Side-chain swaps in a nanobody against 2-(acetamidomethylene)succinate hydrolase

Target, 2-(acetamidomethylene)succinate hydrolase: MASHSLGLSLHEAARRMGVPFTLENEPVDRFVEVNGINLHYLEWGNTDRPTILMLHGISQQAHSWDFISLPLSVDYRVIALDQRGHGDSDWSPNGYYSTDIYVGDIEGVVGAMGLENFHLMGHSMGGRNSLAWASGRPGVLKSLTIVDTGPETQRAGARIASSSFASCLMNSTRWMNLPLG

Starting nanobody binder, numbered sequentially rather than by an antibody scheme: QVQLQESGGGLVQAGGSLRLSCAASGRTESIKITGWFRQAPGKEREFVATIFWYYGSTYYTDSVKGRFTISRDNAKNTVYLQMNSLKPDDTAVYYCAAYVRGSGTYDDESKYAYWGQGTQVTVSS

Co-folded model of the target and the binder:
Amino acid sequence: MASHSLGLSLHEAARRMGVPFTLENEPVDRFVEVNGINLHYLEWGNTDRPTILMLHGISQQAHSWDFISLPLSVDYRVIALDQRGHGDSDWSPNGYYSTDIYVGDIEGVVGAMGLENFHLMGHSMGGRNSLAWASGRPGVLKSLTIVDTGPETQRAGARIASSSFASCLMNSTRWMNLPLG
Amino acid sequence: QVQLQESGGGLVQAGGSLRLSCAASGRTESIKITGWFRQAPGKEREFVATIFWYYGSTYYTDSVKGRFTISRDNAKNTVYLQMNSLKPDDTAVYYCAAYVRGSGTYDDESKYAYWGQGTQVTVSS
Repeated sequence: MASHSLGLSLHEAARRMGVPFTLENEPVDRFVEVNGINLHYLEWGNTDRPTILMLHGISQQAHSWDFISLPLSVDYRVIALDQRGHGDSDWSPNGYYSTDIYVGDIEGVVGAMGLENFHLMGHSMGGRNSLAWASGRPGVLKSLTIVDTGPETQRAGARIASSSFASCLMNSTRWMNLPLG
Repeated sequence: QVQLQESGGGLVQAGGSLRLSCAASGRTESIKITGWFRQAPGKEREFVATIFWYYGSTYYTDSVKGRFTISRDNAKNTVYLQMNSLKPDDTAVYYCAAYVRGSGTYDDESKYAYWGQGTQVTVSS
């Protein structure tokens, strides 16, 4: 426990960063097998609540969402996915990574987990993958939120994350990358 | 191809401590998860603790929470199980295991692909 005595817990880190949360929820590590590989995800909150599926950006991971997932988990079932090649998820067996492959993974996760009428949120690469997956699937999502803006994001009818939302994501990413926690 | 070797077992009196080691060799870069399982005489093997190599997340079976600590040493490709406040009920062969396959959770032994030979821990009253 000596290494943990020098680091901050999730909740201590969140308080230092000014994240407004009302419950000290914690994520649970889980796996789902799709497309012949094992994908890791963090599950937060009560499984009876509406679902938000969250897709991180390039060089990020499921924990990059921690400061956003923590407050949302009061009212939502939050699923923060480690996309293939990231975090605790498997790498591509052949080393190949493309938007089509990531879209296939999203389709596999949605099917394997039985997700219906859910919220999808994506940052950067995850936003691109979210838009690509949602294309041609009208009415399957309750909402689509993109954190990181561009012309195609605005044209797809996706919601642009607020500045406070983007700030929480940036702070959560910094928390995961800090040597001291 | 991953090979796992346990060490650190032995005889200890109740209330004592032991530290088990699980040294990994071979294609260790593919290890994402390492777990400890134990099997008492006449019983089925049961989950004890697990650590995720990337995040460092740890999980424990209820009967060992607060007494056992799983940790890793990146430089040595070694995972440790520090066992404190040992009880006679902790007597078992302890196995380390690596890599989870399939959907589900880290405490299902059927999802682990690689196993060590086991090390005996005996706790006398």

All structures and outcomes described here were predicted by a model, and none was measured experimentally.

Design 1. The short version for glutamine in place of the binder's Tyr59 and leucine in place of Gly104: likely much worse binding than the starting sequence, which remained the running best. Tyr59, in CDR2, had rested against target Asp29 and hydrogen-bonded to its side chain and backbone. Gly104, in CDR3, had shared a backbone hydrogen bond with target Phe31. The variant had no reliable pose, and either the lost aromatic ring or the added bulk could have been responsible.

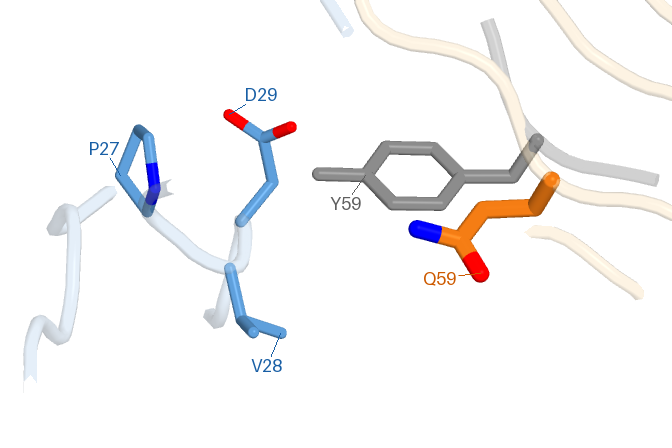
Glutamine in place of Tyr59 near target Pro27, Val28 and Asp29, with the old side chain gray, the new one orange and target residues blue. The close-ups each come from a single predicted structure, whose polar contacts are dashed; a bond that most other predictions lack is treated as absent in the text.

Design 2. Arginine in place of Trp53, leucine in place of Val100 and glycine in place of Ser103 on the binder: predicted binding up against the running best. Val100 had only grazed target Asn38, whereas the longer leucine lay against target Phe31 and hydrogen-bonded to Asn38 through its backbone. Position 53 stayed in marginal contact with target Asp88. Position 103 gave up a hydrogen bond to the target's Glu33 backbone, and binder Lys32 lost one to the Ser89 backbone. The new nonpolar contact was a plausible source of the gain, although no swap was isolated. All three were carried forward.

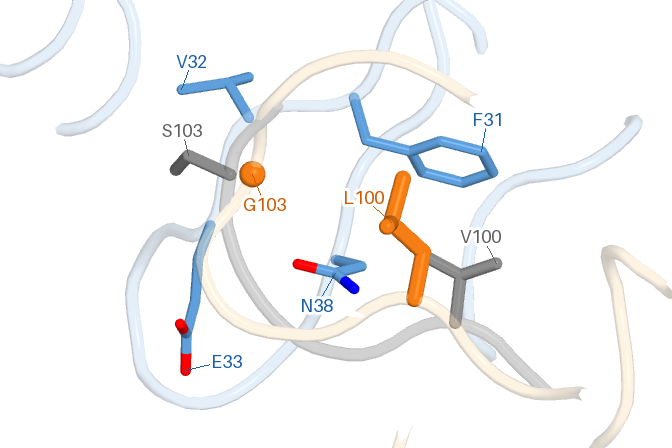
Glycine in place of Ser103 and leucine in place of Val100, near target Phe31, Val32, Glu33 and Asn38.

Design 3. As a variant of the running best, the nanobody with aspartate in place of Glu29, asparagine in place of Phe52 and glycine in place of Ser57 was predicted to be a far weaker binder. Binder Glu29 had made no lasting contact. In CDR2, however, Phe52 had lain against target Asp29, Phe31, His40 and Asp88, and Ser57 had hydrogen-bonded to Asp29. Losing the ring and the hydroxyl together may explain why no dependable pose emerged.

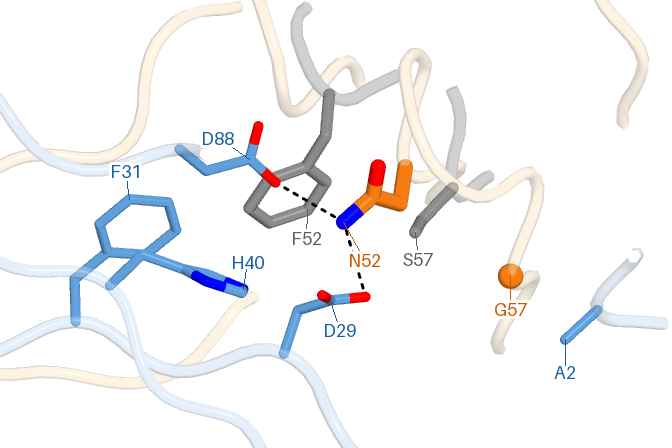
Asparagine in place of Phe52 and glycine in place of Ser57, near target Asp29, Phe31, His40 and Asp88.

Design 4. The short version for alanine in place of the binder's Gly102: likely worse binding. This CDR3 glycine had formed a backbone hydrogen bond to Glu33 on a target strand, whereas alanine simply leaned against that residue. Glycine permits backbone angles that other residues disfavor, so the added methyl group may have disturbed the geometry of the bond.

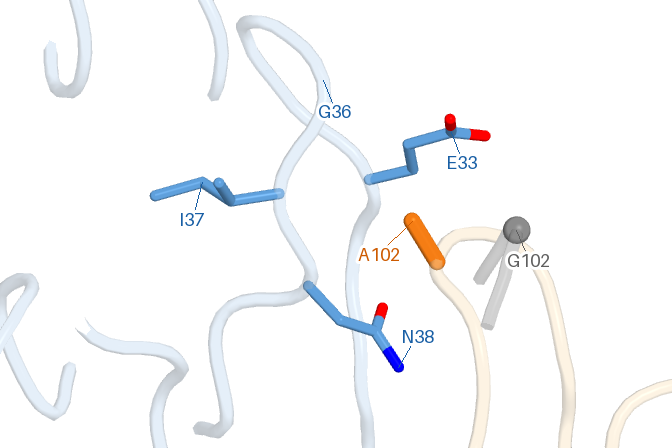
Alanine in place of Gly102 near target Glu33 and Asn38, with the old binder laid onto the new pose.

Design 5. Arginine in place of Lys32 on the binder: predicted binding about level with the running best. The CDR1 lysine had rested on Asp88 in a target loop. Arginine kept that contact and the positive charge, reached target Trp91 and hydrogen-bonded to the Ser89 backbone. These additions brought no evident benefit, and the swap was not adopted.

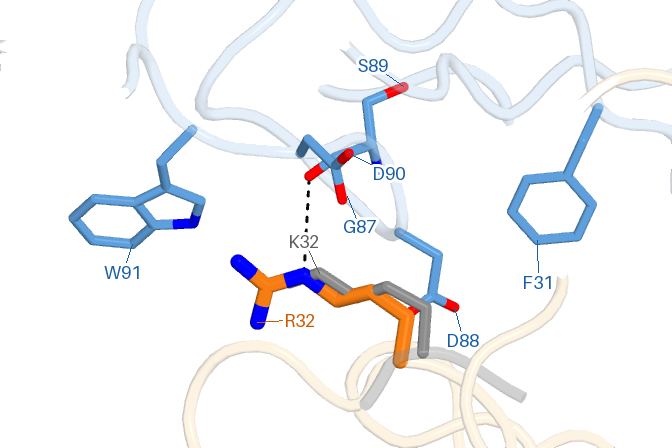
Arginine in place of Lys32, near target Asp88, Ser89 and Trp91.

Design 6. The variant with glycine in place of the binder's Ile33, tyrosine in place of Phe52 and serine in place of Gly103 was expected to bind far more weakly than the running best. Ile33 and Phe52 had both pressed against target Phe31, while Gly103 had only skimmed the target. No credible pose was found. Serine at 103 had been compatible with the starting pose, so suspicion fell mainly on the removed isoleucine side chain and the hydroxyl added at 52.

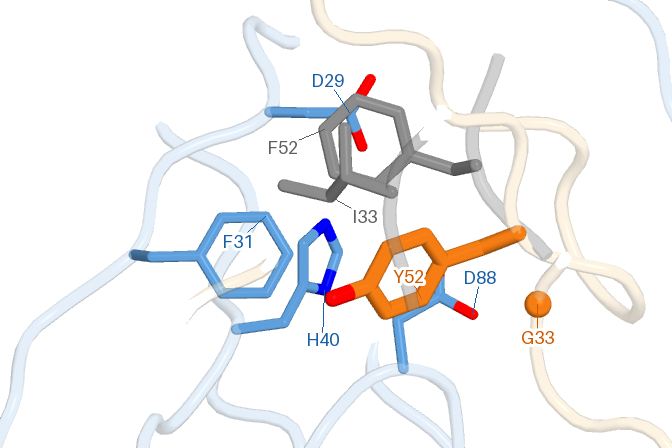
Tyrosine in place of Phe52 and glycine in place of Ile33, near target Asp29, Phe31, His40 and Asp88.

Design 7. The short version for phenylalanine in place of the binder's Tyr55, tyrosine in place of Gly102 and valine in place of Thr105: likely much worse binding. Tyr55, in CDR2, had nestled among target His40, Gln61, His63, Asp82, Gly87 and Asp88, hydrogen-bonding to Asp82 and the Ala62 backbone. Phenylalanine lacks the hydroxyl for such bonds. Position 102 received a large ring where even alanine had been unfavorable, while Thr105 had merely brushed target Arg30. The model gave no reliable pose, leaving the effects unseparated.

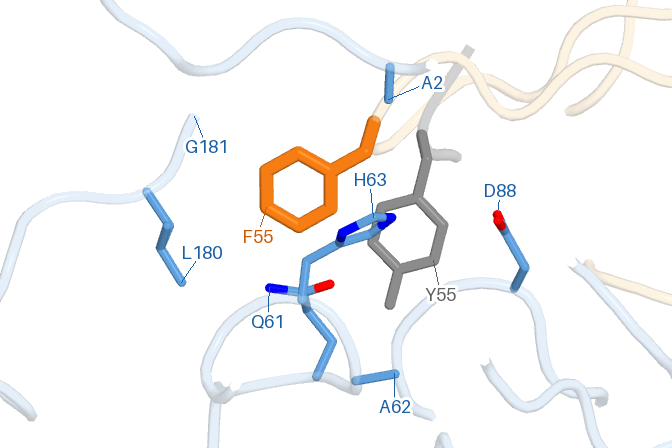
Phenylalanine in place of Tyr55, near target Gln61, Ala62, His63 and Asp88.

Design 8. Tryptophan in place of Tyr55, leucine in place of Gly104 and phenylalanine in place of Tyr106 on the binder: predicted binding sharply down. The complex could not be placed with confidence. Tryptophan is bulkier than tyrosine and has no hydroxyl to offer target Asp82, so it may have fitted that polar site poorly. The CDR3 swaps could also have contributed, although Gly104 had only grazed target Arg30 and Phe31, and Tyr106 only Val28 and Asp29.

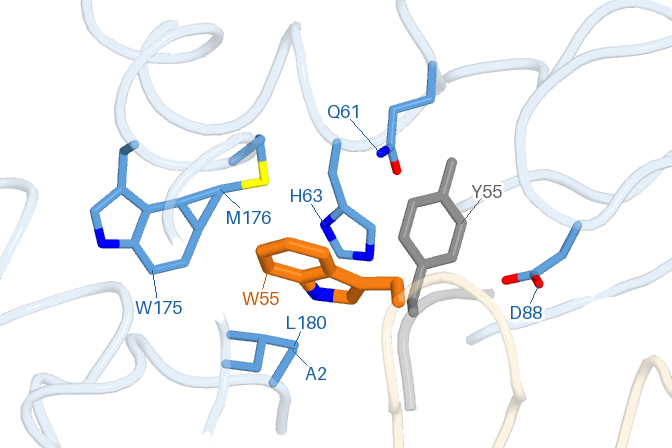
Tryptophan in place of Tyr55, near target Gln61, His63, Asp88 and Trp175.

Design 9. As a variant of the running best, the nanobody with arginine in place of Tyr59 was predicted to be a far weaker binder. A positive charge might seem suited to target Asp29, yet this swap alone left no trustworthy pose. Tyrosine had lain against Asp29 while hydrogen-bonding to its side chain and backbone. The site therefore appeared to favor a rigid ring with a well-placed hydroxyl over a flexible chain, consistent with the glutamine in design 1.

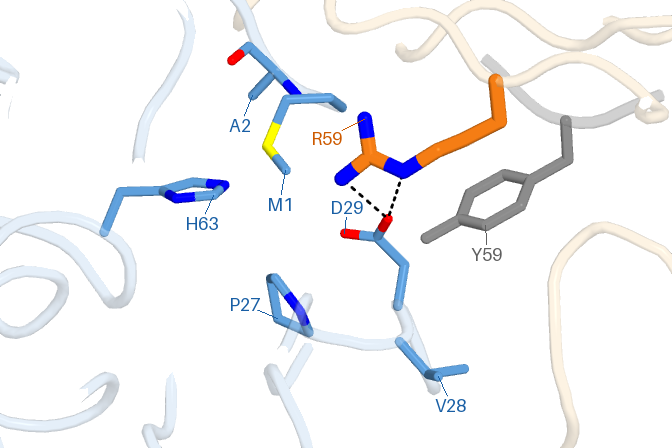
Arginine in place of Tyr59, near target Pro27, Val28 and Asp29.

Design 10. The short version for lysine in place of the binder's Tyr55, glutamate in place of Gly103 and tyrosine in place of Gly104: likely much worse binding. Lysine could in principle pair with target Asp82, but lacks the flat ring that had sat against His40 and His63. Both glycines had lightly touched the strand around target Phe31, where larger residues may have crowded CDR3. Without a dependable pose, these explanations could not be distinguished.

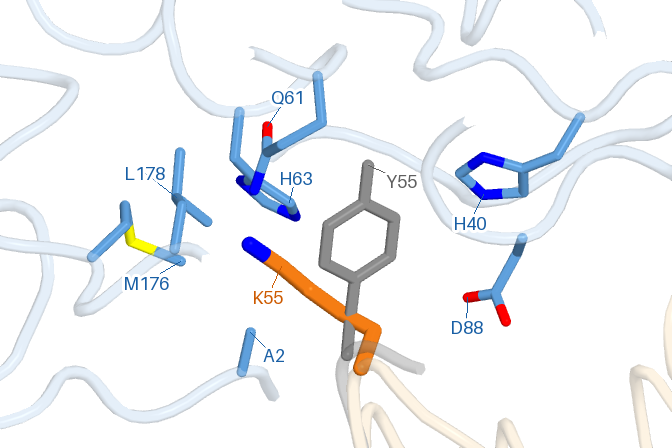
Lysine in place of Tyr55 near target His40, Gln61, His63 and Asp88, with the variant laid onto the earlier design's pose.

Design 11. Arginine in place of Lys32 and aspartate in place of Thr105 on the binder: predicted binding up against the running best. Arg32 rested on target Asp88 much as lysine had. In CDR3, threonine's glancing contact with target Arg30 became a salt bridge from aspartate. Because the arginine swap alone had been neutral in design 5, this charge pairing was the probable source of the gain. Both swaps were carried forward.

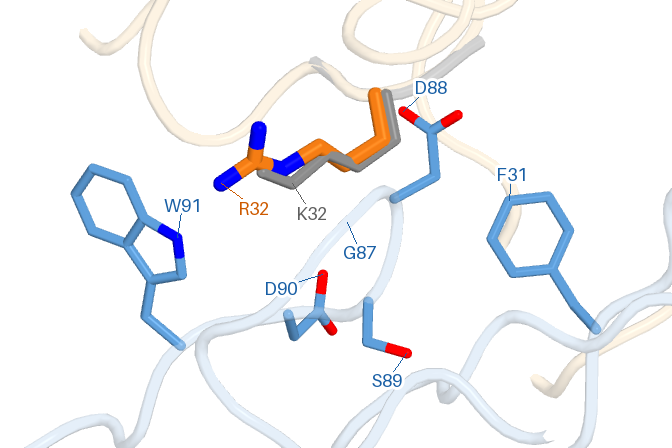
Arginine in place of Lys32, near target Phe31, Asp88 and Ser89.

Design 12. The variant with alanine in place of the binder's Ile33, tyrosine in place of Phe52 and alanine in place of Gly102 was expected to bind more weakly than the running best. The pose shifted. Ala33 fell short of target Phe31, and Tyr52 kept Phe31 and Asp88 but lost Asp29 and His40. Ala102 traded the bond to target Glu33 for backbone hydrogen bonds to Asn38 and Asp90. Binder Arg101 gained a salt bridge with Asp90, and binder Tyr54 reached Gln61. These gains apparently failed to offset the losses, which included the binder's Arg32 contact and Tyr55 backbone bond with Asp88, and its Ser57 bond to Asp29.

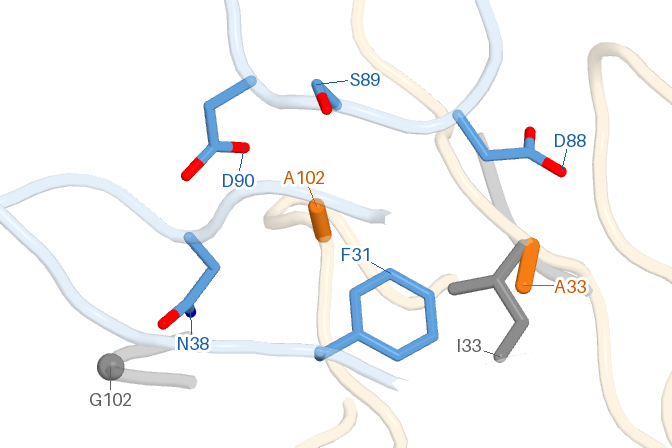
Alanines in place of Gly102 and Ile33 near target Phe31, Asn38 and Asp90, with the old binder laid onto the new pose.

Design 13. The short version for isoleucine in place of the binder's Ser30: likely better binding. Neither residue made lasting contact with the target from this CDR1 position, so the contacts did not explain the gain. An indirect effect on loop shape was possible but speculative. The swap joined the running best.

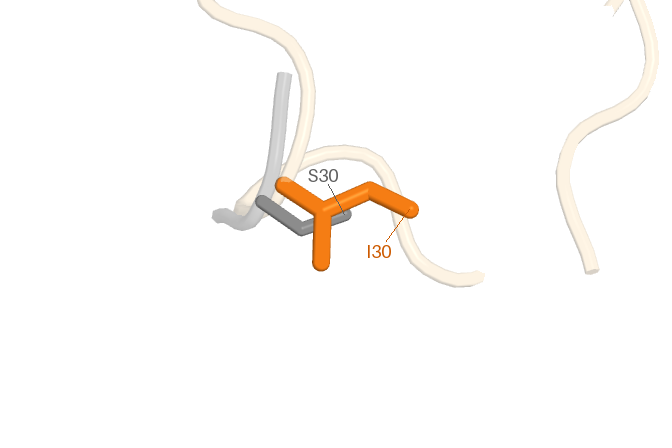
Isoleucine in place of Ser30, with no target residue close enough to be drawn.

Design 14. Phenylalanine in place of Tyr99 and arginine in place of Tyr106 on the binder: predicted binding far below the running best. These CDR3 tyrosines had been peripheral, with Tyr99 brushing target Asn38 and Asp90, and Tyr106 brushing Val28 and Asp29. Such light contacts did not account for the disappearance of a reliable pose. One or both tyrosines may instead have supported the loop's conformation.

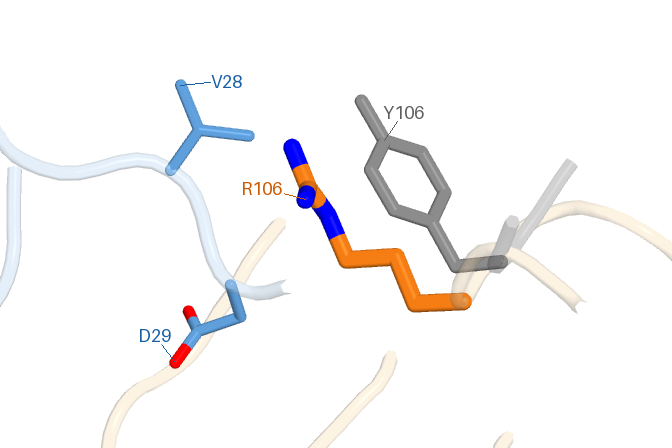
Arginine in place of Tyr106, near target Val28 and Asp29.

Design 15. As a variant of the running best, the nanobody with phenylalanine in place of Tyr55 was predicted to be a weaker binder. With only the hydroxyl removed, the hydrogen bonds to target Asp82, Ala62 and Asp88 disappeared, and the ring lay against Ala2, His63 and Trp175 instead. Binder Tyr54 gained contact with Gln61, but Phe52 lost Asp88 and Gly102 lost its bond to Glu33. The hydroxyl thus seemed to anchor the ring and help position the wider interface.

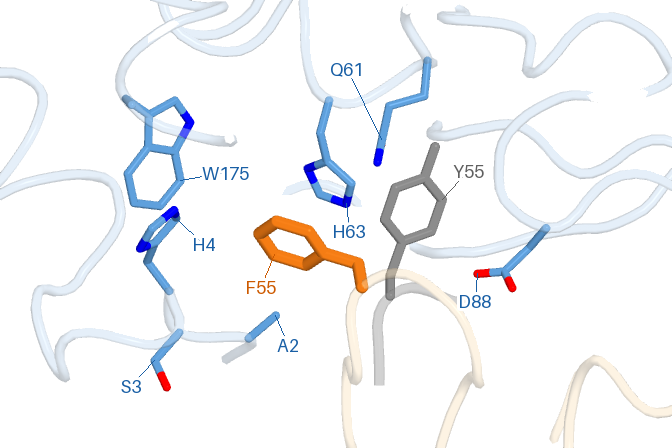
Phenylalanine in place of Tyr55, near target Ala2, His63, Asp88 and Trp175.

Design 16. The short version for glutamine in place of the binder's Phe52 and phenylalanine in place of Leu100: likely much worse binding. Both original residues had rested against target Phe31, with Phe52 also meeting Asp29, His40 and Asp88, and the Leu100 backbone bonding to Asn38. No credible pose remained. Glutamine probably replaced the nonpolar ring poorly, and phenylalanine may have been too bulky at 100, but neither was tested alone.

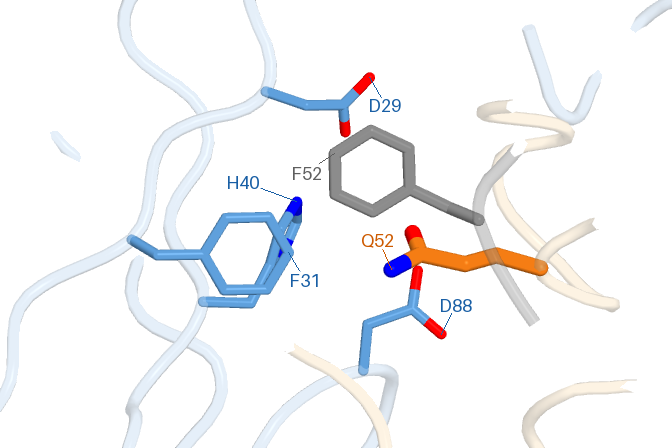
Glutamine in place of Phe52, near target Asp29, Phe31, His40 and Asp88.

Design 13 was the overall best, with a confidently modelled interface and far better predicted binding than the start. It carried the new binder residues Ile30, Arg32, Arg53, Leu100, Gly103 and Asp105.

Final sequence: QVQLQESGGGLVQAGGSLRLSCAASGRTEIIRITGWFRQAPGKEREFVATIFRYYGSTYYTDSVKGRFTISRDNAKNTVYLQMNSLKPDDTAVYYCAAYLRGGGDYDDESKYAYWGQGTQVTVSS

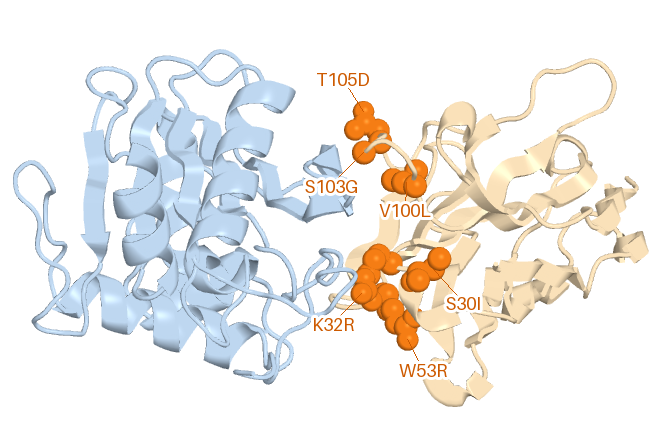
The whole final complex, with the target pale blue, the binder pale orange and side chains that differ from the start as orange spheres.

For this target, the predictions favored an aromatic CDR2. They called for tyrosine at binder position 55, to bond with target Asp82 and Ala62, and tyrosine at 59, alongside Ser57, to engage target Asp29. Binder Phe52, Ile33 and Leu100 supplied nonpolar cover for target Phe31, although their individual contributions were not isolated. Binder Tyr54 and Arg32 rested on target Asp88, with lysine serving about as well at 32. In CDR3, the predictions favored glycine at 102 for backbone bonding to target Glu33 and aspartate at 105 opposite target Arg30. Isoleucine at binder position 30 was preferred for reasons that remained unclear.

The predictions argued against removing the Tyr55 hydroxyl, trading the Tyr59 ring for a flexible chain or enlarging Gly102. Polar replacements for Phe52, a smaller residue at 33, bulky residues at 104 and changes to Tyr99 or Tyr106 also appeared only in designs predicted to bind worse, though always alongside other swaps.